# Reading an antibody interface with the ribonuclease P protein

The target is a bacterial ribonuclease P protein component, part of the enzyme that trims precursor tRNAs. The site combines an arginine-rich stretch near its N terminus with neighbouring loops and helices.

Target sequence: MLQKRYRLPPRLFNYIYDKGKKFRNEYGMLIATSYSSDITPKFGFVVSKKIGDAPDRHRMTRLLRVIVHESIEEFDLKDNGYIYEYIAFRFCDDYHELKKSFQKLLKKSIEYEKSNTLDN

Starting antibody Fv: VH: QVQLQQPGAELVKPGASVKMSCKASGYISNASFGTWVKQRPGQGLEWIGDIITNVGYTNYNEKFKSKATLTVDTSSSTAYMQLRSLTSEDSAVYYCARTPLNPTDDDTYFAYWGQGTSVTVSS VL: DIVLTQSPVSLAVSLGQRATISCRASESSYDEDDDWFYWYQQKPGQAPKLLIYRVSNLQSGIPARFSGSGSRTDFTLTIHPVEADDVATYYCQQEKGSSVTFGGGTKLEIK

The two are predicted to dock like this:
Amino acid sequence: MLQKRYRLPPRLFNYIYDKGKKFRNEYGMLIATSYSSDITPKFGFVVSKKIGDAPDRHRMTRLLRVIVHESIEEFDLKDNGYIYEYIAFRFCDDYHELKKSFQKLLKKSIEYEKSNTLDN
Amino acid sequence: QVQLQQPGAELVKPGASVKMSCKASGYISNASFGTWVKQRPGQGLEWIGDIITNVGYTNYNEKFKSKATLTVDTSSSTAYMQLRSLTSEDSAVYYCARTPLNPTDDDTYFAYWGQGTSVTVSS
Amino acid sequence: DIVLTQSPVSLAVSLGQRATISCRASESSYDEDDDWFYWYQQKPGQAPKLLIYRVSNLQSGIPARFSGSGSRTDFTLTIHPVEADDVATYYCQQEKGSSVTFGGGTKLEIK
């Protein structure tokens, strides 16, 4: 279960969408932006009504929260100062496939973050 | 421990503008929301909008988009709200509030409120 | 836009009894975290004071006789036992979709 301190507050979703770098594949889009070194990273999810009915959307959001919880540890993200928004393009309730798809986007965002840090 | 300082009162003429301040004293994470709230006498609370203090990004209640402008001066840790084209309907107390995102687990979600600025629009 | 409807508009409760204040949101959000729900107390001439954050968490310094519960669209503030110091107006508030909405308020009086 993703801890509350890693959950994106609603009022930050528009900021990330407007200002963040977008990384997409056929399953969804991860949007990332540097925000503040004073906070833990935040992850928010957009699983709209076009994805499925309410039970399916809740199930997918719970899977994404588990995947993010695992990804924070696996990729050592606890102090990166970034905030993230994930927008689902299609329904997926297969943990392995969703994790693989999400982490491909996360890896791209991490590579982008390192490249921008090294430029300075 | 954090205090938000607002001017106590503003007397203004119809059609004019007023800009009021909200200055934080003490420590606040720069990752916070500055919220502005209107309350007419005997009425409830209305959200005007907020500003993300470290980046200056604003979210407005649609009702107030043409009335209010929110800004922040990062060098002085002061948030501002400007109200334009004042009418008697704008006579109210205006509160600022801050909500830190998550500097710690104990006070992370504590909302700090200013004492309010009483705006009176009168000829 | 979210509308928060509080009920009742006012209530009178005897000292030591239970006061129950309801807040209903016009929209359920299965797509967003609905943990961003708050309760405030406001006494005449004072700024609002945070009582409960994220549905059910008691703010530091607030007596344990205040509690919050609910989920999705239905939320409740409970005061038990009611004391004289609780005479105030109570507001619910929700954050959703980069917007903030307050309920209309509930006045609590002592019977």

All structures and binding outcomes here are computed predictions, not measurements. Numbering is sequential along each chain. Antibody residues carry VH or VL, and unprefixed residues are the target's. Each round mutates the baseline, the best design so far, and mutations carry forward only where stated.

## CDR-H2 and the VL loops

Problem 1. How do VH V55F and VL D33F together affect recognition of the target?

Solution. Predicted recognition is essentially unchanged. VH Phe55 lies against Tyr15 and Tyr35, as the valine does. VL Phe33 trades a salt bridge to Arg65 for packing against Leu2, Arg7 and Arg65, while new salt bridges from VL Asp34 may compensate.

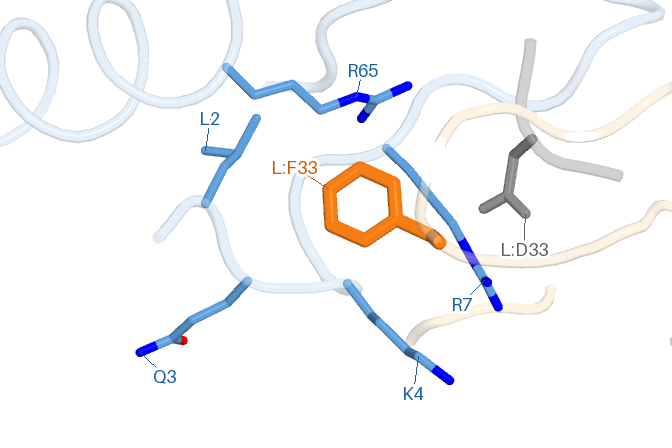
VL D33F near Leu2, Arg7 and Arg65, with the old binder overlaid on the new pose, the old side chain gray, the new orange and target residues blue. The close-ups each come from a single predicted structure, whose polar contacts are dashed; the text counts only contacts that most of the models share.

Problem 2. What do VH Y57F, VL S29A and VL D35E do to the interaction?

Solution. Nothing notable; the modelled interaction holds. VH Phe57 loses the hydrogen bond to Asp18, but its ring still meets Asn14, Tyr15 and Asp18. VL Glu35 drops the Arg7 salt bridge, and VL position 29 has no stable contact either way.

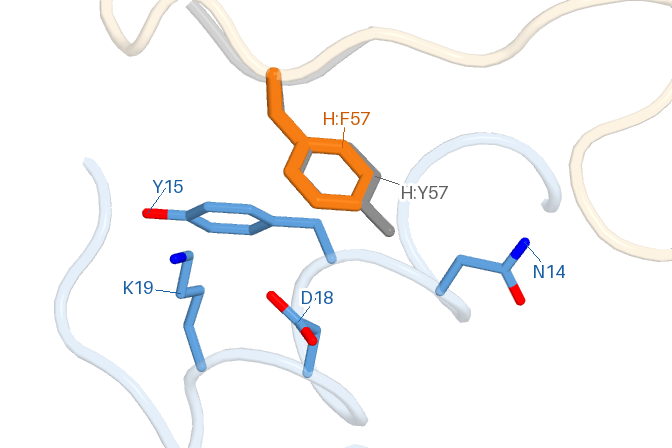
VH Y57F beside Asn14, Tyr15, Asp18 and Lys19.

Problem 3. Does a variant with VH V55L, VL E95Q and VL G97D retain, exceed or fall short of baseline binding?

Solution. It is predicted to fall short, and its pose is uncertain. Glutamine cannot reproduce the salt bridge from VL Glu95 to Arg11, a plausible cause, although the other mutations may contribute.

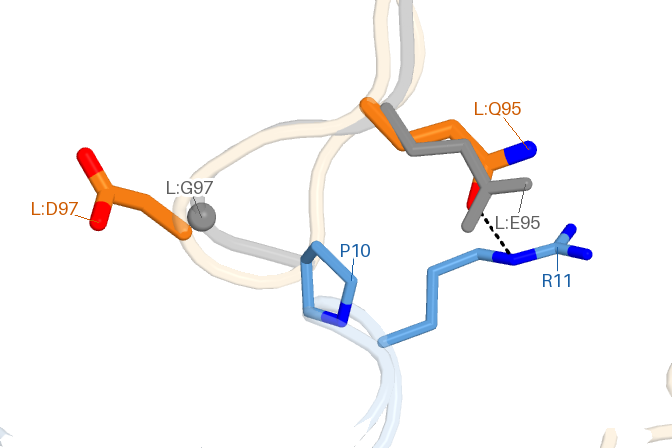
VL E95Q and G97D beside Pro10 and Arg11.

Problem 4. What is the verdict on VH N54F with VL K96R: tighter, looser or the same?

Solution. The same, as computed. VH Phe54 gives up both hydrogen bonds to Tyr35, suggesting that they are dispensable. VL position 96 only grazes Pro10 with either side chain.

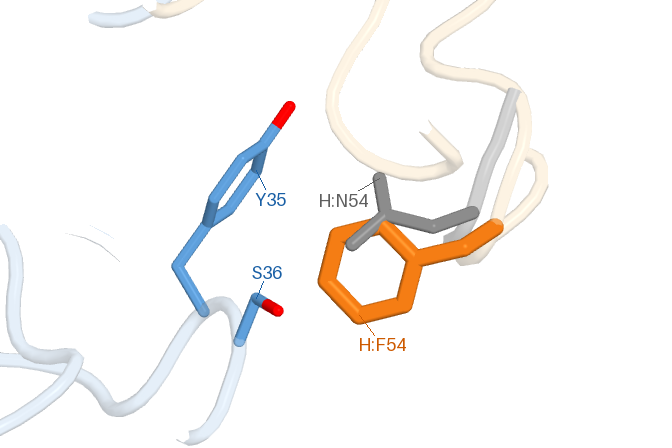
VH N54F beside Tyr35 and Ser36.

## CDR-H3 and its neighbours

Problem 5. Where does a variant with VH A31T, VH L101G and VL S98D stand against the baseline?

Solution. Far behind in predicted binding, with no reliable placement. Glycine removes the side chain that covers Leu12, Tyr35 and Ile39. The other mutations alter residues touching Tyr35, Pro10 and Asn14, so the blame may be shared.

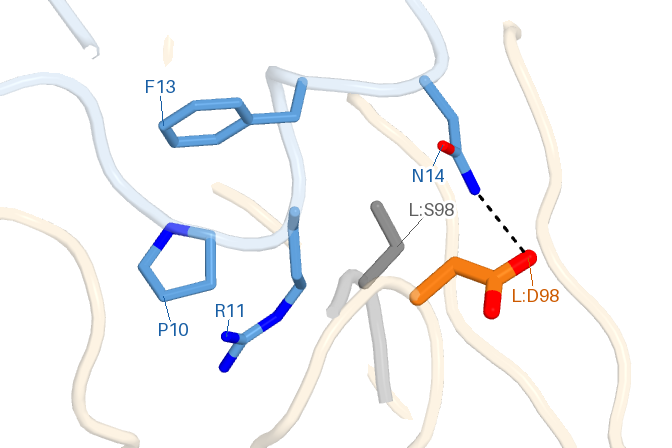
VL S98D beside Pro10, Arg11, Phe13 and Asn14.

Problem 6. What is the likely effect of VH N102R with VL K96L?

Solution. A loss in binding is expected. Both original residues only brush the target, and the new pose is unresolved. Arginine near Arg5 and Lys42 might be repelled, but the contacts cannot establish this.

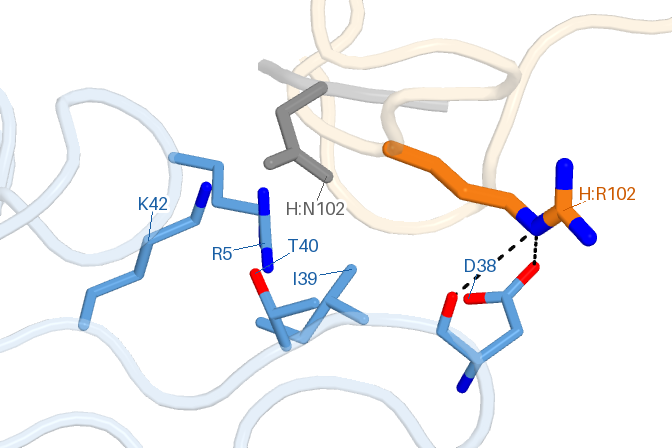
VH N102R near Arg5, Asp38, Ile39 and Lys42.

Problem 7. How does recognition respond to VH N30T, VH N54S and VL Y30F?

Solution. It looks much the same in the prediction. VH Thr30 gains a hydrogen bond to Ser36 while VH Ser54 lets go of Tyr35. VL Phe30 loses only glancing contacts with Arg57 and His58.

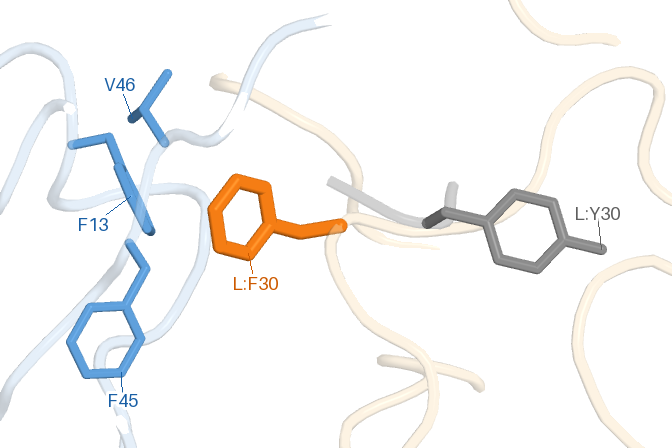
VL Y30F with Phe13, Phe45 and Val46, the old binder overlaid on the new pose.

Problem 8. What happens to the interaction with VH L101W and VL W36I?

Solution. It is predicted to loosen sharply, and no dependable pose emerges. Tryptophan may be too bulky for the patch of Leu12, Tyr35 and Ile39. The VL mutation also removes a ring from Pro9 and Pro10, and prolines often stack well on aromatics.

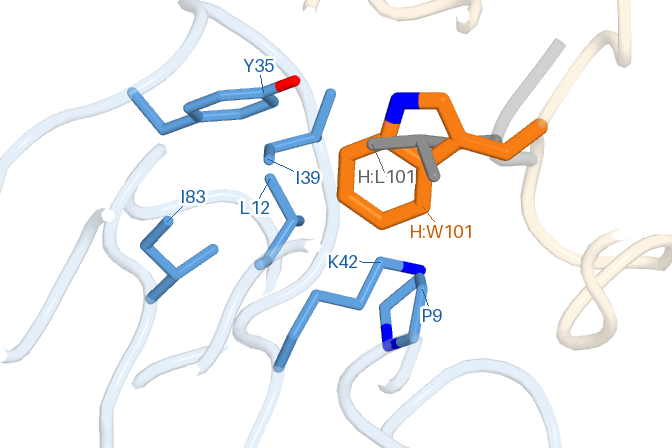
VH L101W near Leu12, Tyr35 and Ile39.

## Packing surfaces of the VH loops

Problem 9. With VH Y57M and VL Y30H, does binding match, exceed or fall short of the baseline?

Solution. Predicted binding falls far short, leaving the new contacts uncertain. Since phenylalanine is tolerated at VH position 57, the surface around Asn14, Tyr15 and Asp18 may need a flat ring that methionine cannot supply.

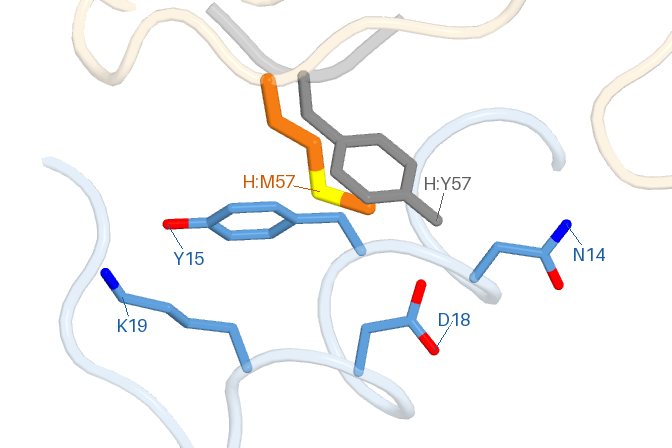
VH Y57M beside Asn14, Tyr15, Asp18 and Lys19.

Problem 10. Is binding tighter, looser or the same with VH N102F, VH D105I and VL R54Q?

Solution. Modelled binding is the same. VH Phe102 gains packing against Pro9, Leu12, Tyr35, Ile39 and Lys42, and VL R54Q removes a positive charge near Lys4. Lost Tyr35 contacts elsewhere may offset this. VH position 105 stays unengaged.

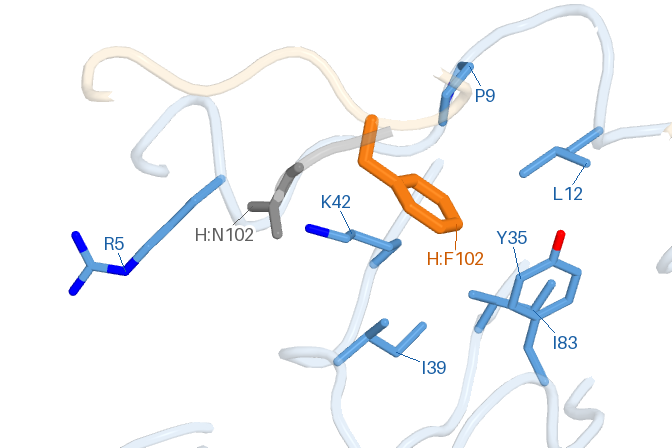
VH N102F among Pro9, Leu12, Tyr35, Ile39 and Lys42.

Problem 11. Where do VH S29E and VH Y57M leave the design relative to the baseline?

Solution. Far behind, by prediction, without a trustworthy pose. VH Glu29 may repel nearby Asp38, but a second large loss involving VH Y57M points toward the missing ring.

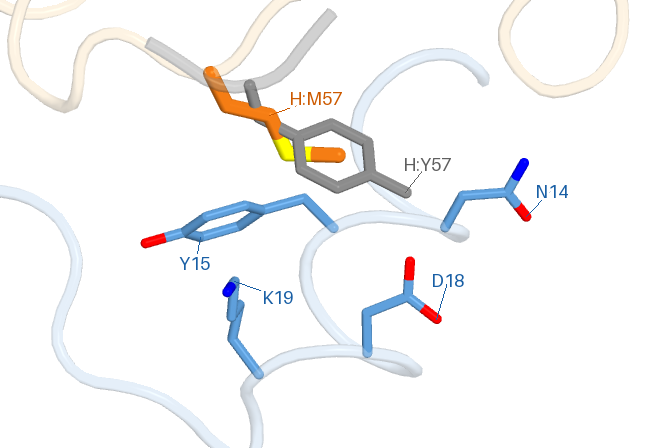
VH Y57M with Asn14, Tyr15, Asp18 and Lys19.

Problem 12. What is likely to follow from VH L101R with VL D33G?

Solution. A large loss in predicted binding. With the pose unsettled, either mutation could be responsible: one puts a charge on the hydrophobic patch, and the other removes the Arg65 salt bridge. Round 1 tolerates losing that bridge, making the arginine the stronger suspect.

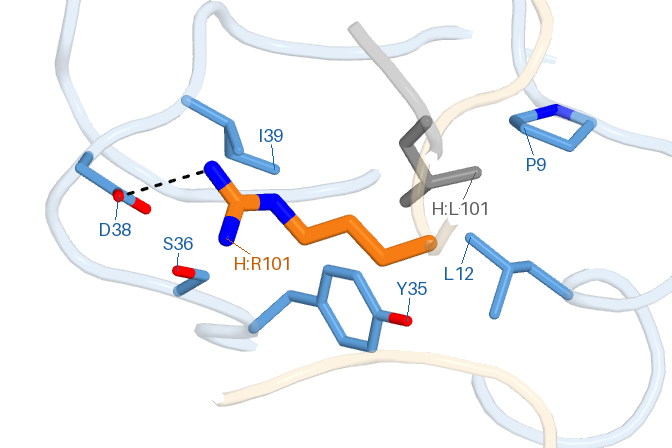
VH L101R near Leu12, Tyr35 and Ile39.

Problem 13. How do VH F33K and VL Y30N affect recognition?

Solution. Computed recognition suffers greatly, and no clear binding mode remains. Baseline VH Phe33 rests against Pro9, Arg11 and Leu12, so lysine probably sacrifices packing while bringing like charge toward Arg11. VL Tyr30 is peripheral, though its mutation cannot be excluded as a cause.

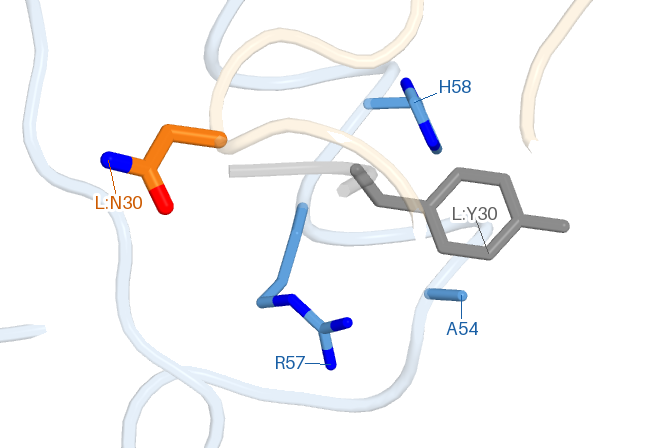
VL Y30N near Ala54, Arg57 and His58, the variant overlaid on the earlier pose.

## The Tyr35 loop and the VL rim

Problem 14. What do VH N54D and VL G97K do to the interaction?

Solution. They are predicted to tighten it, and both join the baseline. VL Lys97 reaches Phe13, presumably using its long hydrocarbon stem, and VH Tyr57 gains a hydrogen bond to the Asn14 backbone. VH Asp54 only skims Tyr35, losing the earlier hydrogen bonds. Neither mutation is tested alone.

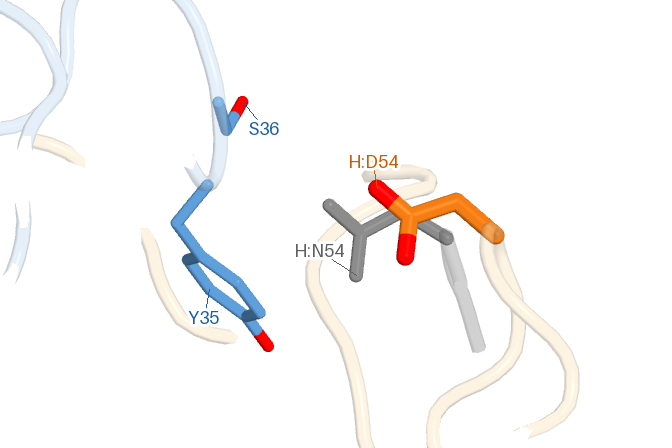
VH N54D beside Tyr35 and Ser36.

Problem 15. Does a variant with VH A31S and VH S32N retain, exceed or fall short of baseline binding?

Solution. It exceeds it in the prediction, and both mutations carry forward. VH Ser31 keeps alanine's packing against Tyr35 and adds a hydrogen bond, which may help. VH Asn32 loses a faint Tyr35 contact, but an indirect contribution remains possible.

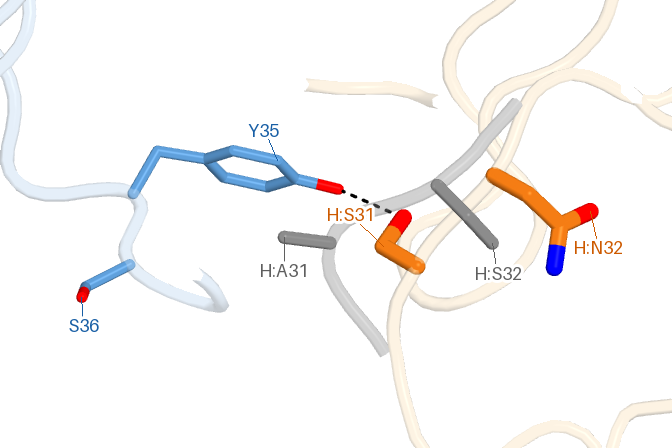
VH A31S and S32N beside Tyr35 and Ser36.

Problem 16. Where does a variant with VL E32D and VL S99T stand against the baseline?

Solution. Behind it in modelled binding. VL Asp32 begins to brush Arg62, and VL Thr99 loses a marginal contact with Arg11. These small shifts do not explain the result.

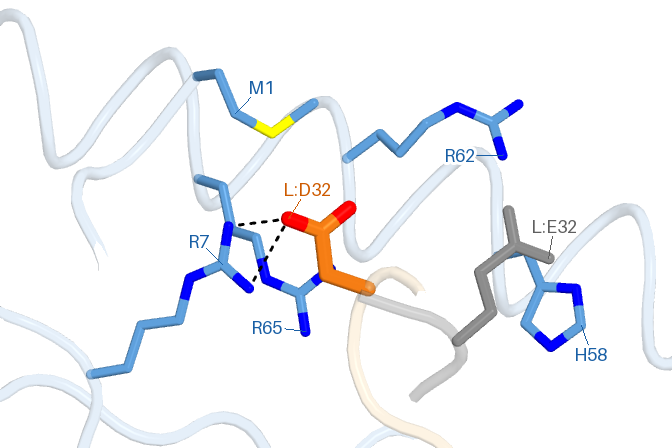
VL E32D near Arg7, His58, Arg62 and Arg65.

Problem 17. What is the likely effect of VH L101F, VH P103K and VL K96R?

Solution. A gain in binding is expected, and all three are kept. VH Phe101 covers Leu12, Tyr35 and Ile39, whereas leucine in this baseline reaches only the first two. VH Lys103 gives up proline's contacts with Pro9 and Lys42 to lie along Asp38, Ile39 and Thr40, hydrogen bonding to the Ser37 and Asp38 backbones and forming a salt bridge with Asp79. VL Arg96 stays marginal. The VH changes offer a plausible explanation, but their shares cannot be separated.

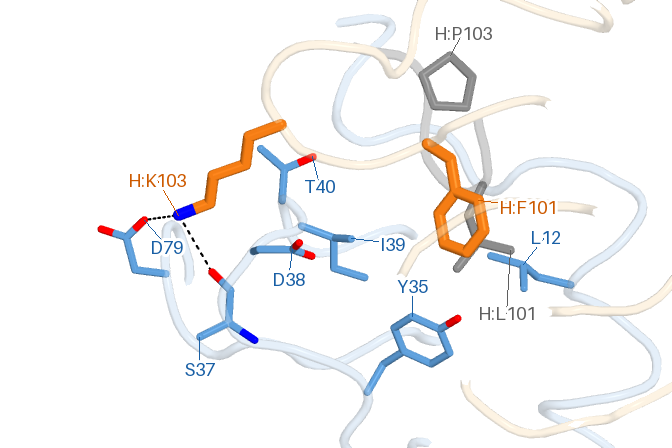
VH L101F and P103K with Leu12, Tyr35, Asp38, Ile39 and Asp79, the old binder overlaid on the new pose.

## The whole interface

The best design combines VH A31S, S32N, N54D, L101F and P103K with VL K96R and G97K. Its predicted binding is far better than the starting design's, and its interface is confidently modelled.

Final sequence: VH: QVQLQQPGAELVKPGASVKMSCKASGYISNSNFGTWVKQRPGQGLEWIGDIITDVGYTNYNEKFKSKATLTVDTSSSTAYMQLRSLTSEDSAVYYCARTPFNKTDDDTYFAYWGQGTSVTVSS VL: DIVLTQSPVSLAVSLGQRATISCRASESSYDEDDDWFYWYQQKPGQAPKLLIYRVSNLQSGIPARFSGSGSRTDFTLTIHPVEADDVATYYCQQERKSSVTFGGGTKLEIK

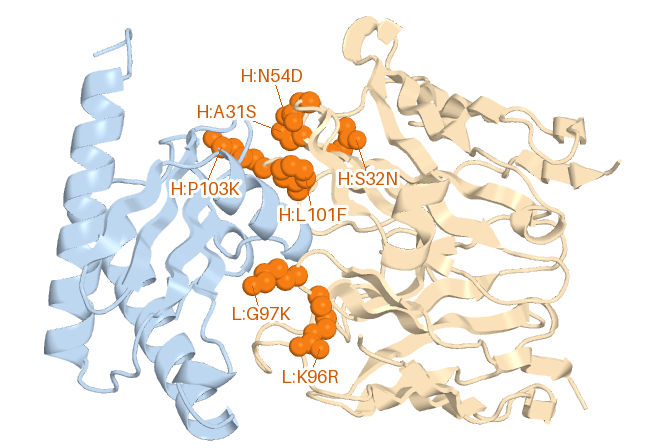
The final complex, with the target pale blue, the binder pale orange and mutated side chains as orange spheres.

The predictions favor a hydrophobic core: VH Phe33 against Pro9, Arg11 and Leu12, leucine or phenylalanine at VH position 101, an aromatic ring at VH position 57, and VL Trp36 over Pro9 and Pro10. They also favor matched charges, with VH Asp50 and VL Glu95 holding Arg11 and the CDR-L1 aspartates facing Arg7, Arg62 and Arg65. At the edges, the improved designs include a small hydroxyl side chain at VH position 31, VH Lys103 toward Asp79 and VL Lys97 against Phe13.

The predictions argue against glycine, tryptophan or arginine at VH position 101, methionine at VH position 57, positive charge at VH positions 33 and 102, and neutralising VL Glu95. Because every round combines mutations, each of these single-position lessons remains an inference.